Mutating a minibinder against bacterial peptide deformylase

The target is bacterial peptide deformylase.

Target sequence: MDIEQTLERPLDGKILPLCTWPDPVLGGECTAVRAVTDEIMDLARNMAATMYASQGIGLAAPQIGQPLRMIVVDVTGPDKREQLITLLNPVIEHAEGCIDSDEGCLSLPQFRANVERAEVVRVRGQDLEGNEVVIEAEGLLAVCLQHEIDHLRGVLLIDKVGRLKRSMYERKIAKRVKRA

Starting binder: MYEITRVYRAKGTNRYYIVIKDLDSPIKFRTFSVKLSDDGKEVLKVSKSGKDISPEEIREIIKNHKIKEPKF

The two are predicted to dock like this:
Amino acid sequence: MDIEQTLERPLDGKILPLCTWPDPVLGGECTAVRAVTDEIMDLARNMAATMYASQGIGLAAPQIGQPLRMIVVDVTGPDKREQLITLLNPVIEHAEGCIDSDEGCLSLPQFRANVERAEVVRVRGQDLEGNEVVIEAEGLLAVCLQHEIDHLRGVLLIDKVGRLKRSMYERKIAKRVKRA
Amino acid sequence: MYEITRVYRAKGTNRYYIVIKDLDSPIKFRTFSVKLSDDGKEVLKVSKSGKDISPEEIREIIKNHKIKEPKF
């Protein structure tokens, strides 16, 4: 079999609608993934496809309506797609340092916040083969992992800002929903 | 040995994130953060993963690459 034919595989996964705040699925505790089933494999493909189509470098399963402890990250970006990481049941075991991070979120359209993140993290979870993996991360990868893992506890950027900034966004979203 | 994959800038700041493909690393990619002075002429801070790269080289990386904003 020609390796080039293998590399021409169709786009994996479906591009799914993003859930946006205040969708309740974004605010809840996510359930552990107990086994890597065909459904979990499909979800992984759909999450990656949705992340890339949305021009994102990270996505958590609740952002596409699945309250599961599952994230995808690729800090090389949607135009490169060279370092896709899929983690099941990720847990931050160690966090060190402090960095100010200006972040947006695919589930908070037109919202940005400056938040504090650990500069270095060690994250444990499972890969799509069911094997335990440990990721030592710093820089943007560390920031991205923390952002996506927050989603698994129902925590978004809007939960990390002061009341004034939150109220401004709440009014913006109420206006948008009324006109839809 | 490394290749520059992406340079990101945190909007409205002088902080950058550099993603490199490290051909000698088992992970292949590493990221690090850099803070420049307000005029962009001095490197004020480099995170751990970038400490082996000189300030002069860092400034050239930022100067010569398209700057993107990261989306989470």
């Amino acid at each position: 079999m020609d390796i080039e034919q293998t590399l021409e595989r169709p786009l994996d996964g479906k591009i799914l609608p993003l859930c946006t705040w205040p969708d309740p699925v974004l605010g809840g505790e996510c359930t552990a993934v107990r086994a890597v089933t065909d459904e979990i494999m499909d979800l992984a493909r759909n999450m990656a496809a949705t992340m890339y189509a949305s021009q994102g470098i990270g996505l958590a399963a609740p952002q596409i309506g699945q309250p599961l402890r599952m994230i995808v990250v690729d800090v090389t970006g949607p135009d490169k797609r060279e370092q896709l990481i899929t983690l099941l049941n990720p847990v931050i075991e160690h966090a060190e340092g402090c960095i100010d991070s200006d972040e947006g979120c695919l589930s908070l359209p037109q919202f940005r916040a400056n938040v504090e993140r650990a500069e270095v993290v060690r994250v444990r979870g499972q890969d799509l083969e069911g094997n335990e993996v440990v990721i030592e991360a710093e820089g943007l990868l560390a920031v991205c992992l923390q952002h996506e893992i927050d989603h698994l506890r129902g925590v978004l950027l809007i939960d990390k800002v002061g009341r004034l900034k939150r109220s401004m966004y709440e009014r913006k979203i109420a206006k948008r929903v009324k006109r839809a | 040995m490394y290749e520059i994959t992406r340079v990101y800038r945190a909007k409205g700041t002088n902080r950058y994130y550099i993603v490199i493909k490290d051909l000698d690393s088992p992970i292949k990619f590493r990221t690090f953060s850099v803070k420049l002075s307000d005029d962009g002429k001095e490197v004020l801070k480099v995170s751990k993963s970038g400490k082996d790269i000189s300030p002069e080289e860092i400034r050239e990386i930022i100067k010569n690459h398209k700057i993107k904003e990261p989306k989470f």

All structures and outcomes here are computed predictions, with nothing measured at the bench.

The first design makes S33P in the binder's third strand, where the serine has no lasting contact with the target. It is predicted to bind far worse than the starting design, which remains the current lead. The mutant cannot be placed reliably on the target. Proline lacks a backbone NH and restricts backbone angles, so it probably distorts the strand.

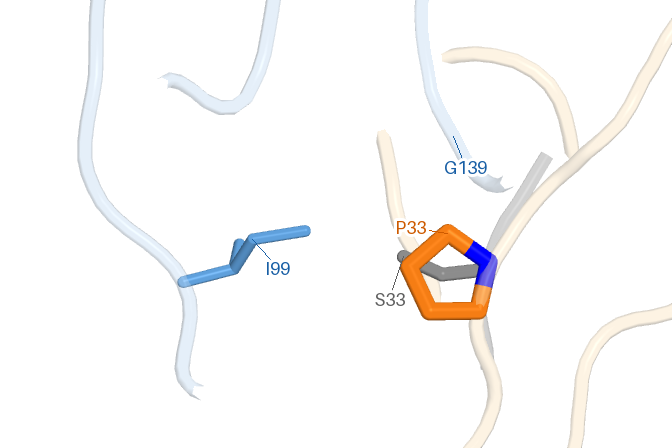
S33P beside target I99 and G139, with the old side chain in gray, the new one in orange and target residues in blue. Here and below, any dashes link polar atoms that lie close in one sampled model; the text follows the consensus of the predictions, so the two can differ.

R6G, in the first strand, replaces an arginine that forms a salt bridge with target D79. Computed binding goes down, and no clear bound arrangement emerges. Losing the charge pair is a likely cause, and glycine may also loosen the strand.

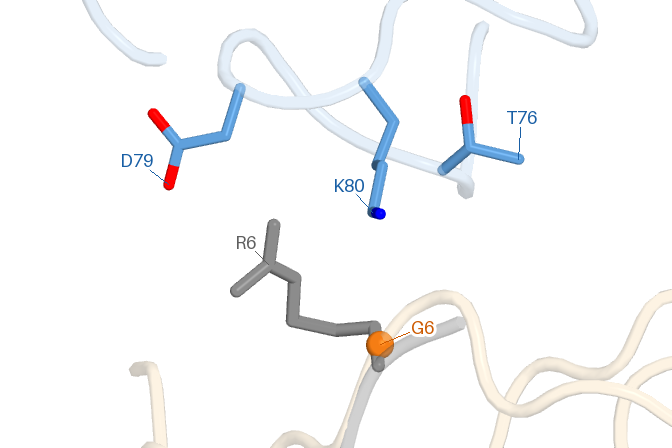
R6G with target T76, D79 and K80.

V19A shortens a second-strand valine that rests against target V75. The mutation is predicted to weaken binding greatly, leaving the binder's placement uncertain. Alanine is probably too small to maintain this hydrophobic contact, and it favors strands less than valine does.

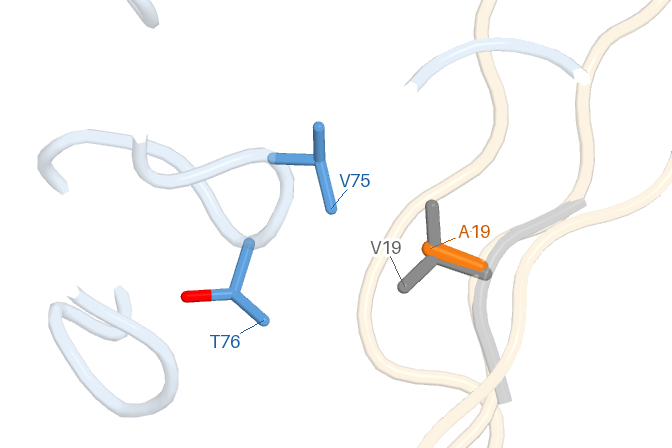
V19A with target V75 and T76.

R6Y puts an aromatic ring in place of the arginine paired with target D79. This design is predicted to bind worse, with no dependable model of the complex. Since both glycine and a bulky tyrosine fall short, the position seems to need arginine's charge and reach more than mere size.

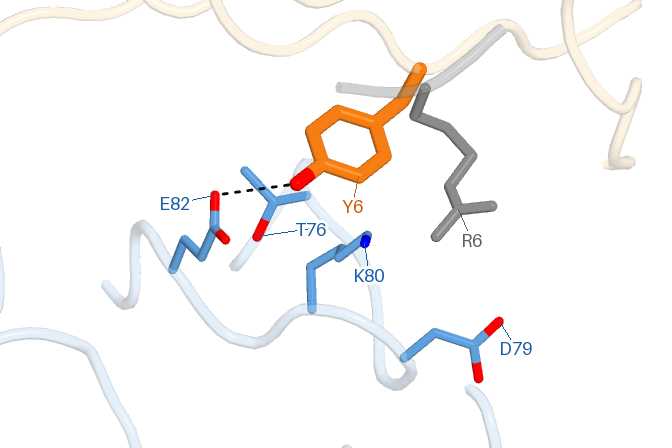
R6Y with target T76, D79, K80 and E82.

K71V changes a lysine in the binder's C-terminal tail that lies against target Q55 and makes a backbone-to-backbone hydrogen bond with target I57. Computed binding is essentially unchanged, so the lysine stays. Valine preserves the backbone bond and touches target L106 instead of Q55, apparently an even trade.

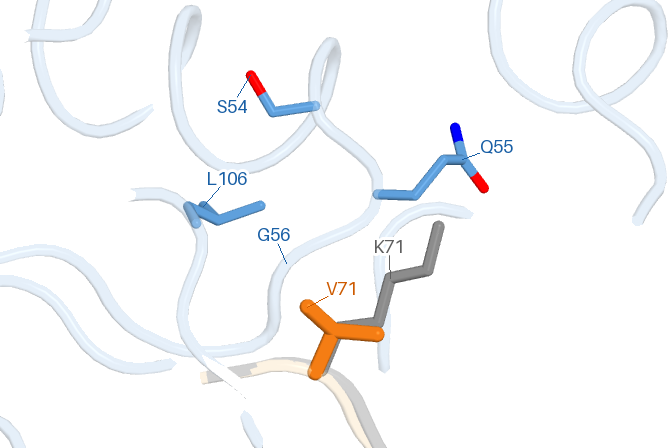
K71V with target S54, Q55, G56 and L106.

T31N alters a third-strand threonine that hydrogen bonds to the backbone of target E138, L140 and L141. The design is predicted to bind better and becomes the current lead. Asparagine sits against target L141 without those hydrogen bonds, while binder F72 picks up a contact with target G104. The binder may settle a little differently, but the contacts do not clearly explain the gain.

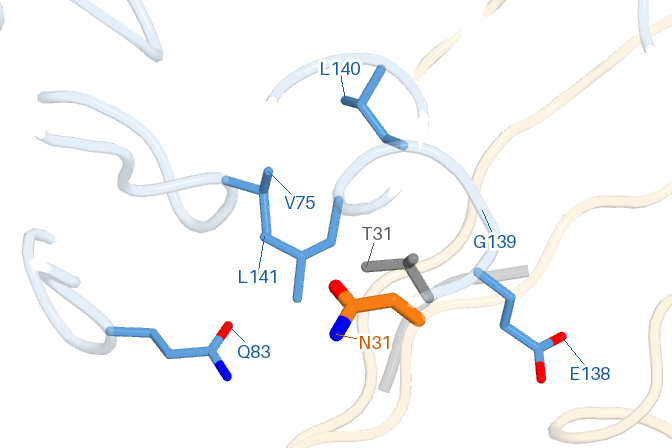
T31N with target V75, Q83 and E138 through L141.

The next design combines R6H, N31H and S47K. In the current lead, R6 pairs with target D79, N31 touches target L141, and loop residue S47 hydrogen bonds to target E138. Computed binding drops sharply, and the complex is too uncertain to read contacts from. A mostly neutral histidine would be a poor salt bridge partner at position 6, and a ring might crowd position 31, but no single mutation can be blamed.

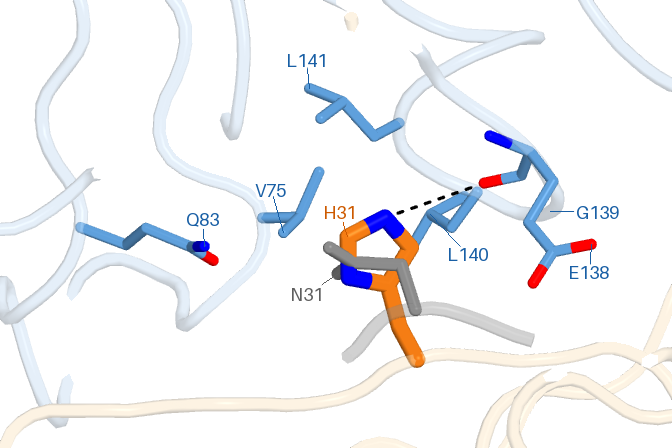
N31H with target V75, Q83 and E138 through L141.

T5V, K11P and S49D also come together. First-strand T5 touches target T76 and K80, loop residue K11 grazes target D102 and R112, and S49, in another loop, lies against target E138 and hydrogen bonds to it through both backbone and side chain. The combination is predicted to strengthen binding, so all three join T31N in the current lead. V5 keeps only the T76 contact, and P11 rests on R112. D49 stays against E138 and retains the backbone bond, but trades the side-chain bond for a close pair of negative charges. Valine may suit the strand, and proline may stiffen its loop while removing a positive charge near R112. Their separate effects are unknown, and the aspartate could even be a cost.

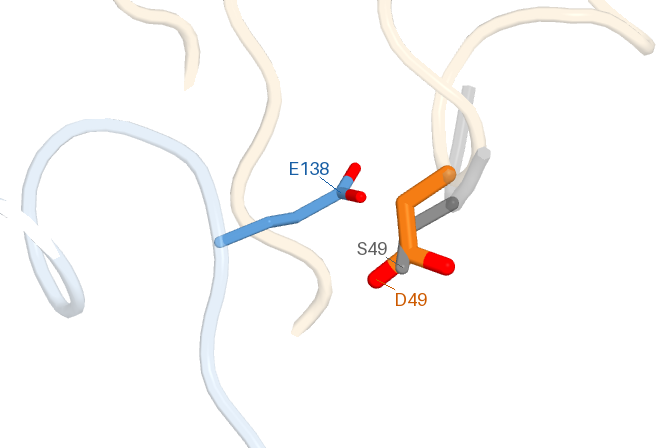
S49D with target E138.

K71I replaces the tail lysine that touches target Q55 and bonds to the backbone of target I57. This design is predicted to bind worse. The backbone bond survives, isoleucine meets target C105 and L106, and binder F72 gains a backbone hydrogen bond with target G104. These added contacts do not explain the decline. Valine was tolerated, though in an earlier lead, so perhaps the larger branched side chain shifts the tail unfavorably.

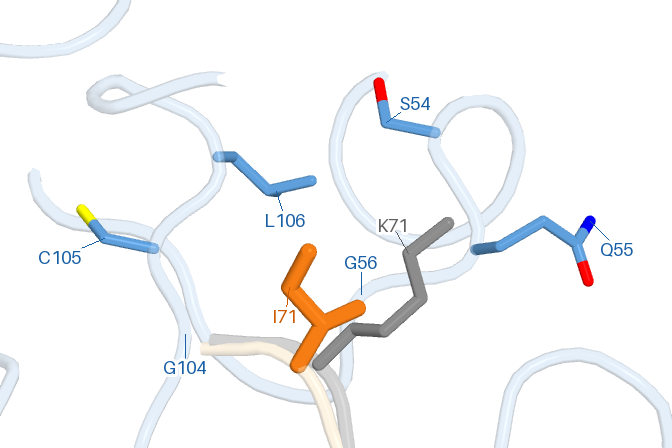
K71I with target S54 through G56 and G104 through L106.

V5E swaps the first-strand valine lying against target T76 for glutamate. Computed binding goes down. The T76 contact disappears and the new carboxylate sits near target E82, so charge repulsion and lost packing are plausible causes.

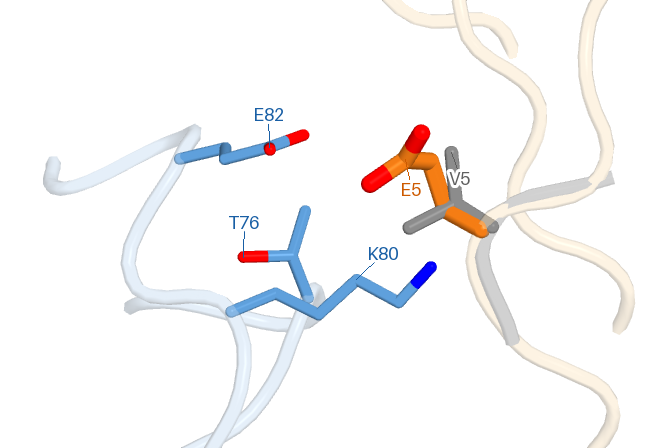
V5E with target T76, K80 and E82.

F29L changes a third-strand phenylalanine that spans target T76, E82 and Q83. It is predicted to weaken binding substantially. Leucine still reaches T76 and Q83 but misses E82, and binder N31 switches from packing against target L141 to hydrogen bonding with its backbone. The broad, flat ring probably covers this surface in a way leucine cannot.

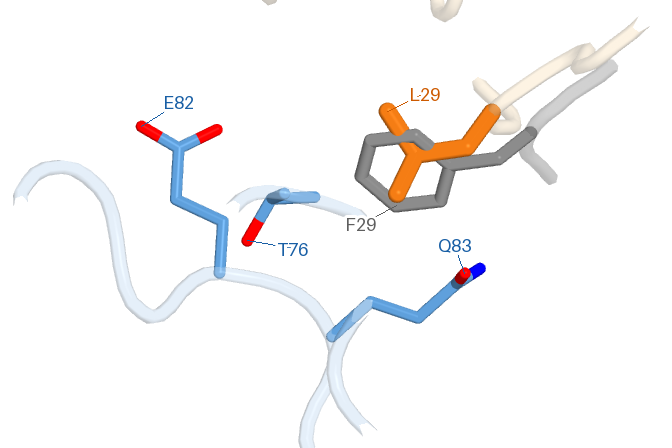
F29L with target T76, E82 and Q83.

F72Y adds a hydroxyl to the binder's terminal residue, whose ring nestles among target I57, E103, G104, L140, V143, C144 and H147. Computed binding goes up, and Y72 is carried into the current lead. Tyrosine keeps all those neighbors except G104. Its hydroxyl may suit the polar part of this largely hydrophobic pocket, although no new hydrogen bond appears to support that idea.

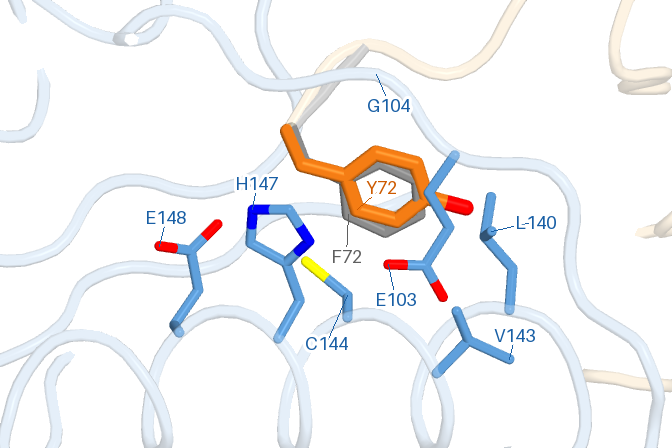
F72Y with target E103, G104, L140, V143, C144, H147 and E148.

S33A removes the hydroxyl from a third-strand serine that, in the current lead, only brushes target I99 and G139. The design is predicted to bind worse. Alanine retains just a faint contact with G139, a change too slight to explain much. With proline also disfavored, serine may help set the local shape of the binder.

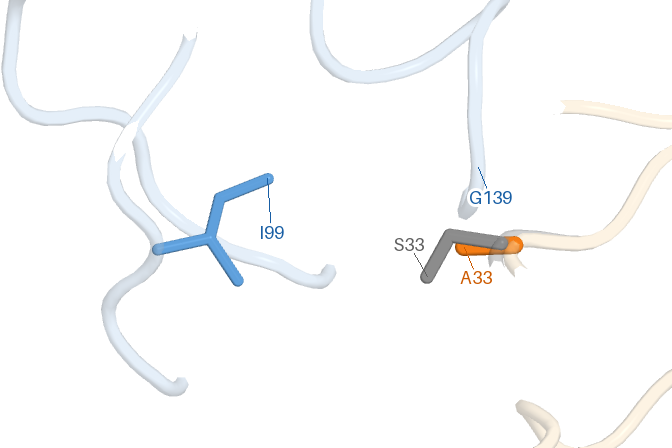
S33A with target I99 and G139.

A10S adds a hydroxyl to a loop alanine that has only a glancing contact with target D102. Computed binding holds about level, and the current lead keeps its alanine. Serine hydrogen bonds to the D102 backbone, binder K71 bonds to the backbone of target S54, and binder Y72 touches target G104. Meanwhile, binder R6 loses its bond to the backbone of target T76, and binder Y8 leaves target I57. The gains and losses may simply cancel.

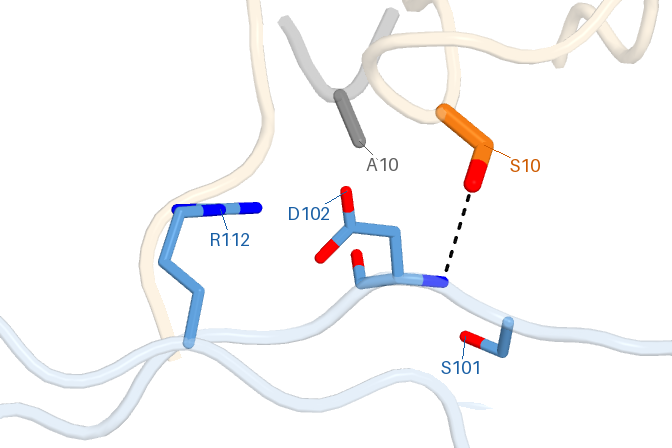
A10S with target S101, D102 and R112.

A10L puts leucine in place of that same alanine beside target D102. It is predicted to bind much worse. Leucine hardly engages target D100 and D102. Although binder Y72 gains target G104, binder Y8 and Y17 lose their respective contacts with target I57 and V143, and the salt bridge from binder E69 to target R112 breaks. A bulky hydrophobic group probably fits poorly at this acidic edge and displaces the binder, whereas the small serine can be accommodated.

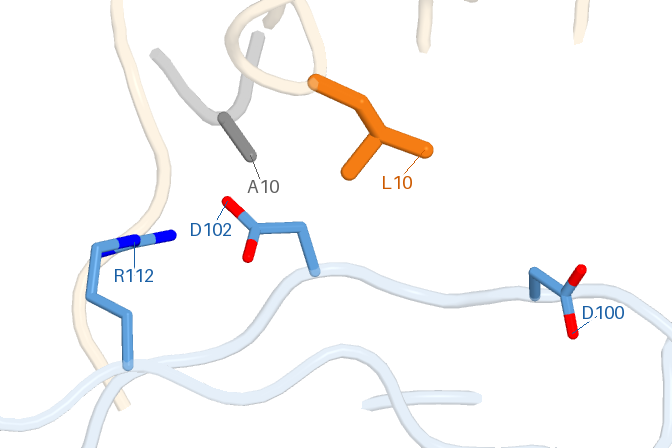
A10L with target D100, D102 and R112.

Y72R replaces the ring surrounded by target I57, E103, L140, V143, C144 and H147 with arginine. Computed binding falls steeply. Arginine finds no stable partner on the target. Binder N31 gains contacts with target G139 and L140, but binder Y17 leaves target V143, binder K21 loses its salt bridge to target E82, and binder K48 loses its backbone bond to target E138. A flexible, charged chain seems unable to replace the aromatic anchor, with effects that spread across the interface.

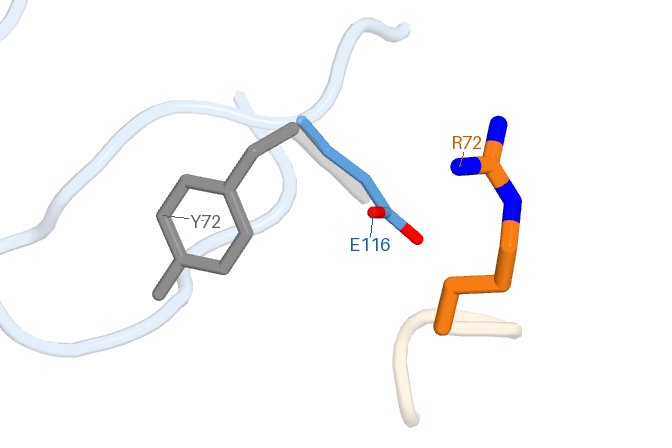
Y72R with target E116, showing the old binder overlaid on the new pose.

The best design overall carries T5V, K11P, T31N, S49D and F72Y. It is predicted to bind far better than the starting design, and its interface is modelled with confidence.

Final binder: MYEIVRVYRAPGTNRYYIVIKDLDSPIKFRNFSVKLSDDGKEVLKVSKDGKDISPEEIREIIKNHKIKEPKY

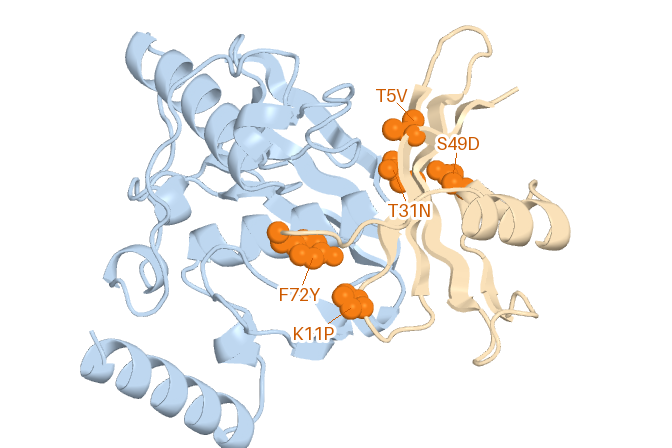
The whole final complex, with the target in pale blue, the binder in pale orange and side chains that differ from the start as orange spheres.

For this target, the predictions favor an aromatic anchor at binder position 72, preferably tyrosine, in the pocket lined by target I57, L140, V143, C144 and H147. They also favor close coverage of the target surface from V75 to Q83, using valine at binder position 19, phenylalanine at 29 and arginine at 6 to pair with target D79. Asparagine is preferred to threonine at 31, serine is preferred at 33, and position 10 should stay small. Binder V5, P11 and D49 are supported only as a set. Position 71 bonds through its backbone and accepts lysine or, in the starting design, valine. Binder Y8 and Y17 add hydrophobic contacts in the model, though neither was mutated.

The predictions disfavor arginine in the aromatic pocket, smaller side chains at 19 or 29, glycine or tyrosine at 6, glutamate at 5 near target E82, leucine at 10, isoleucine at 71, and alanine or especially proline at 33.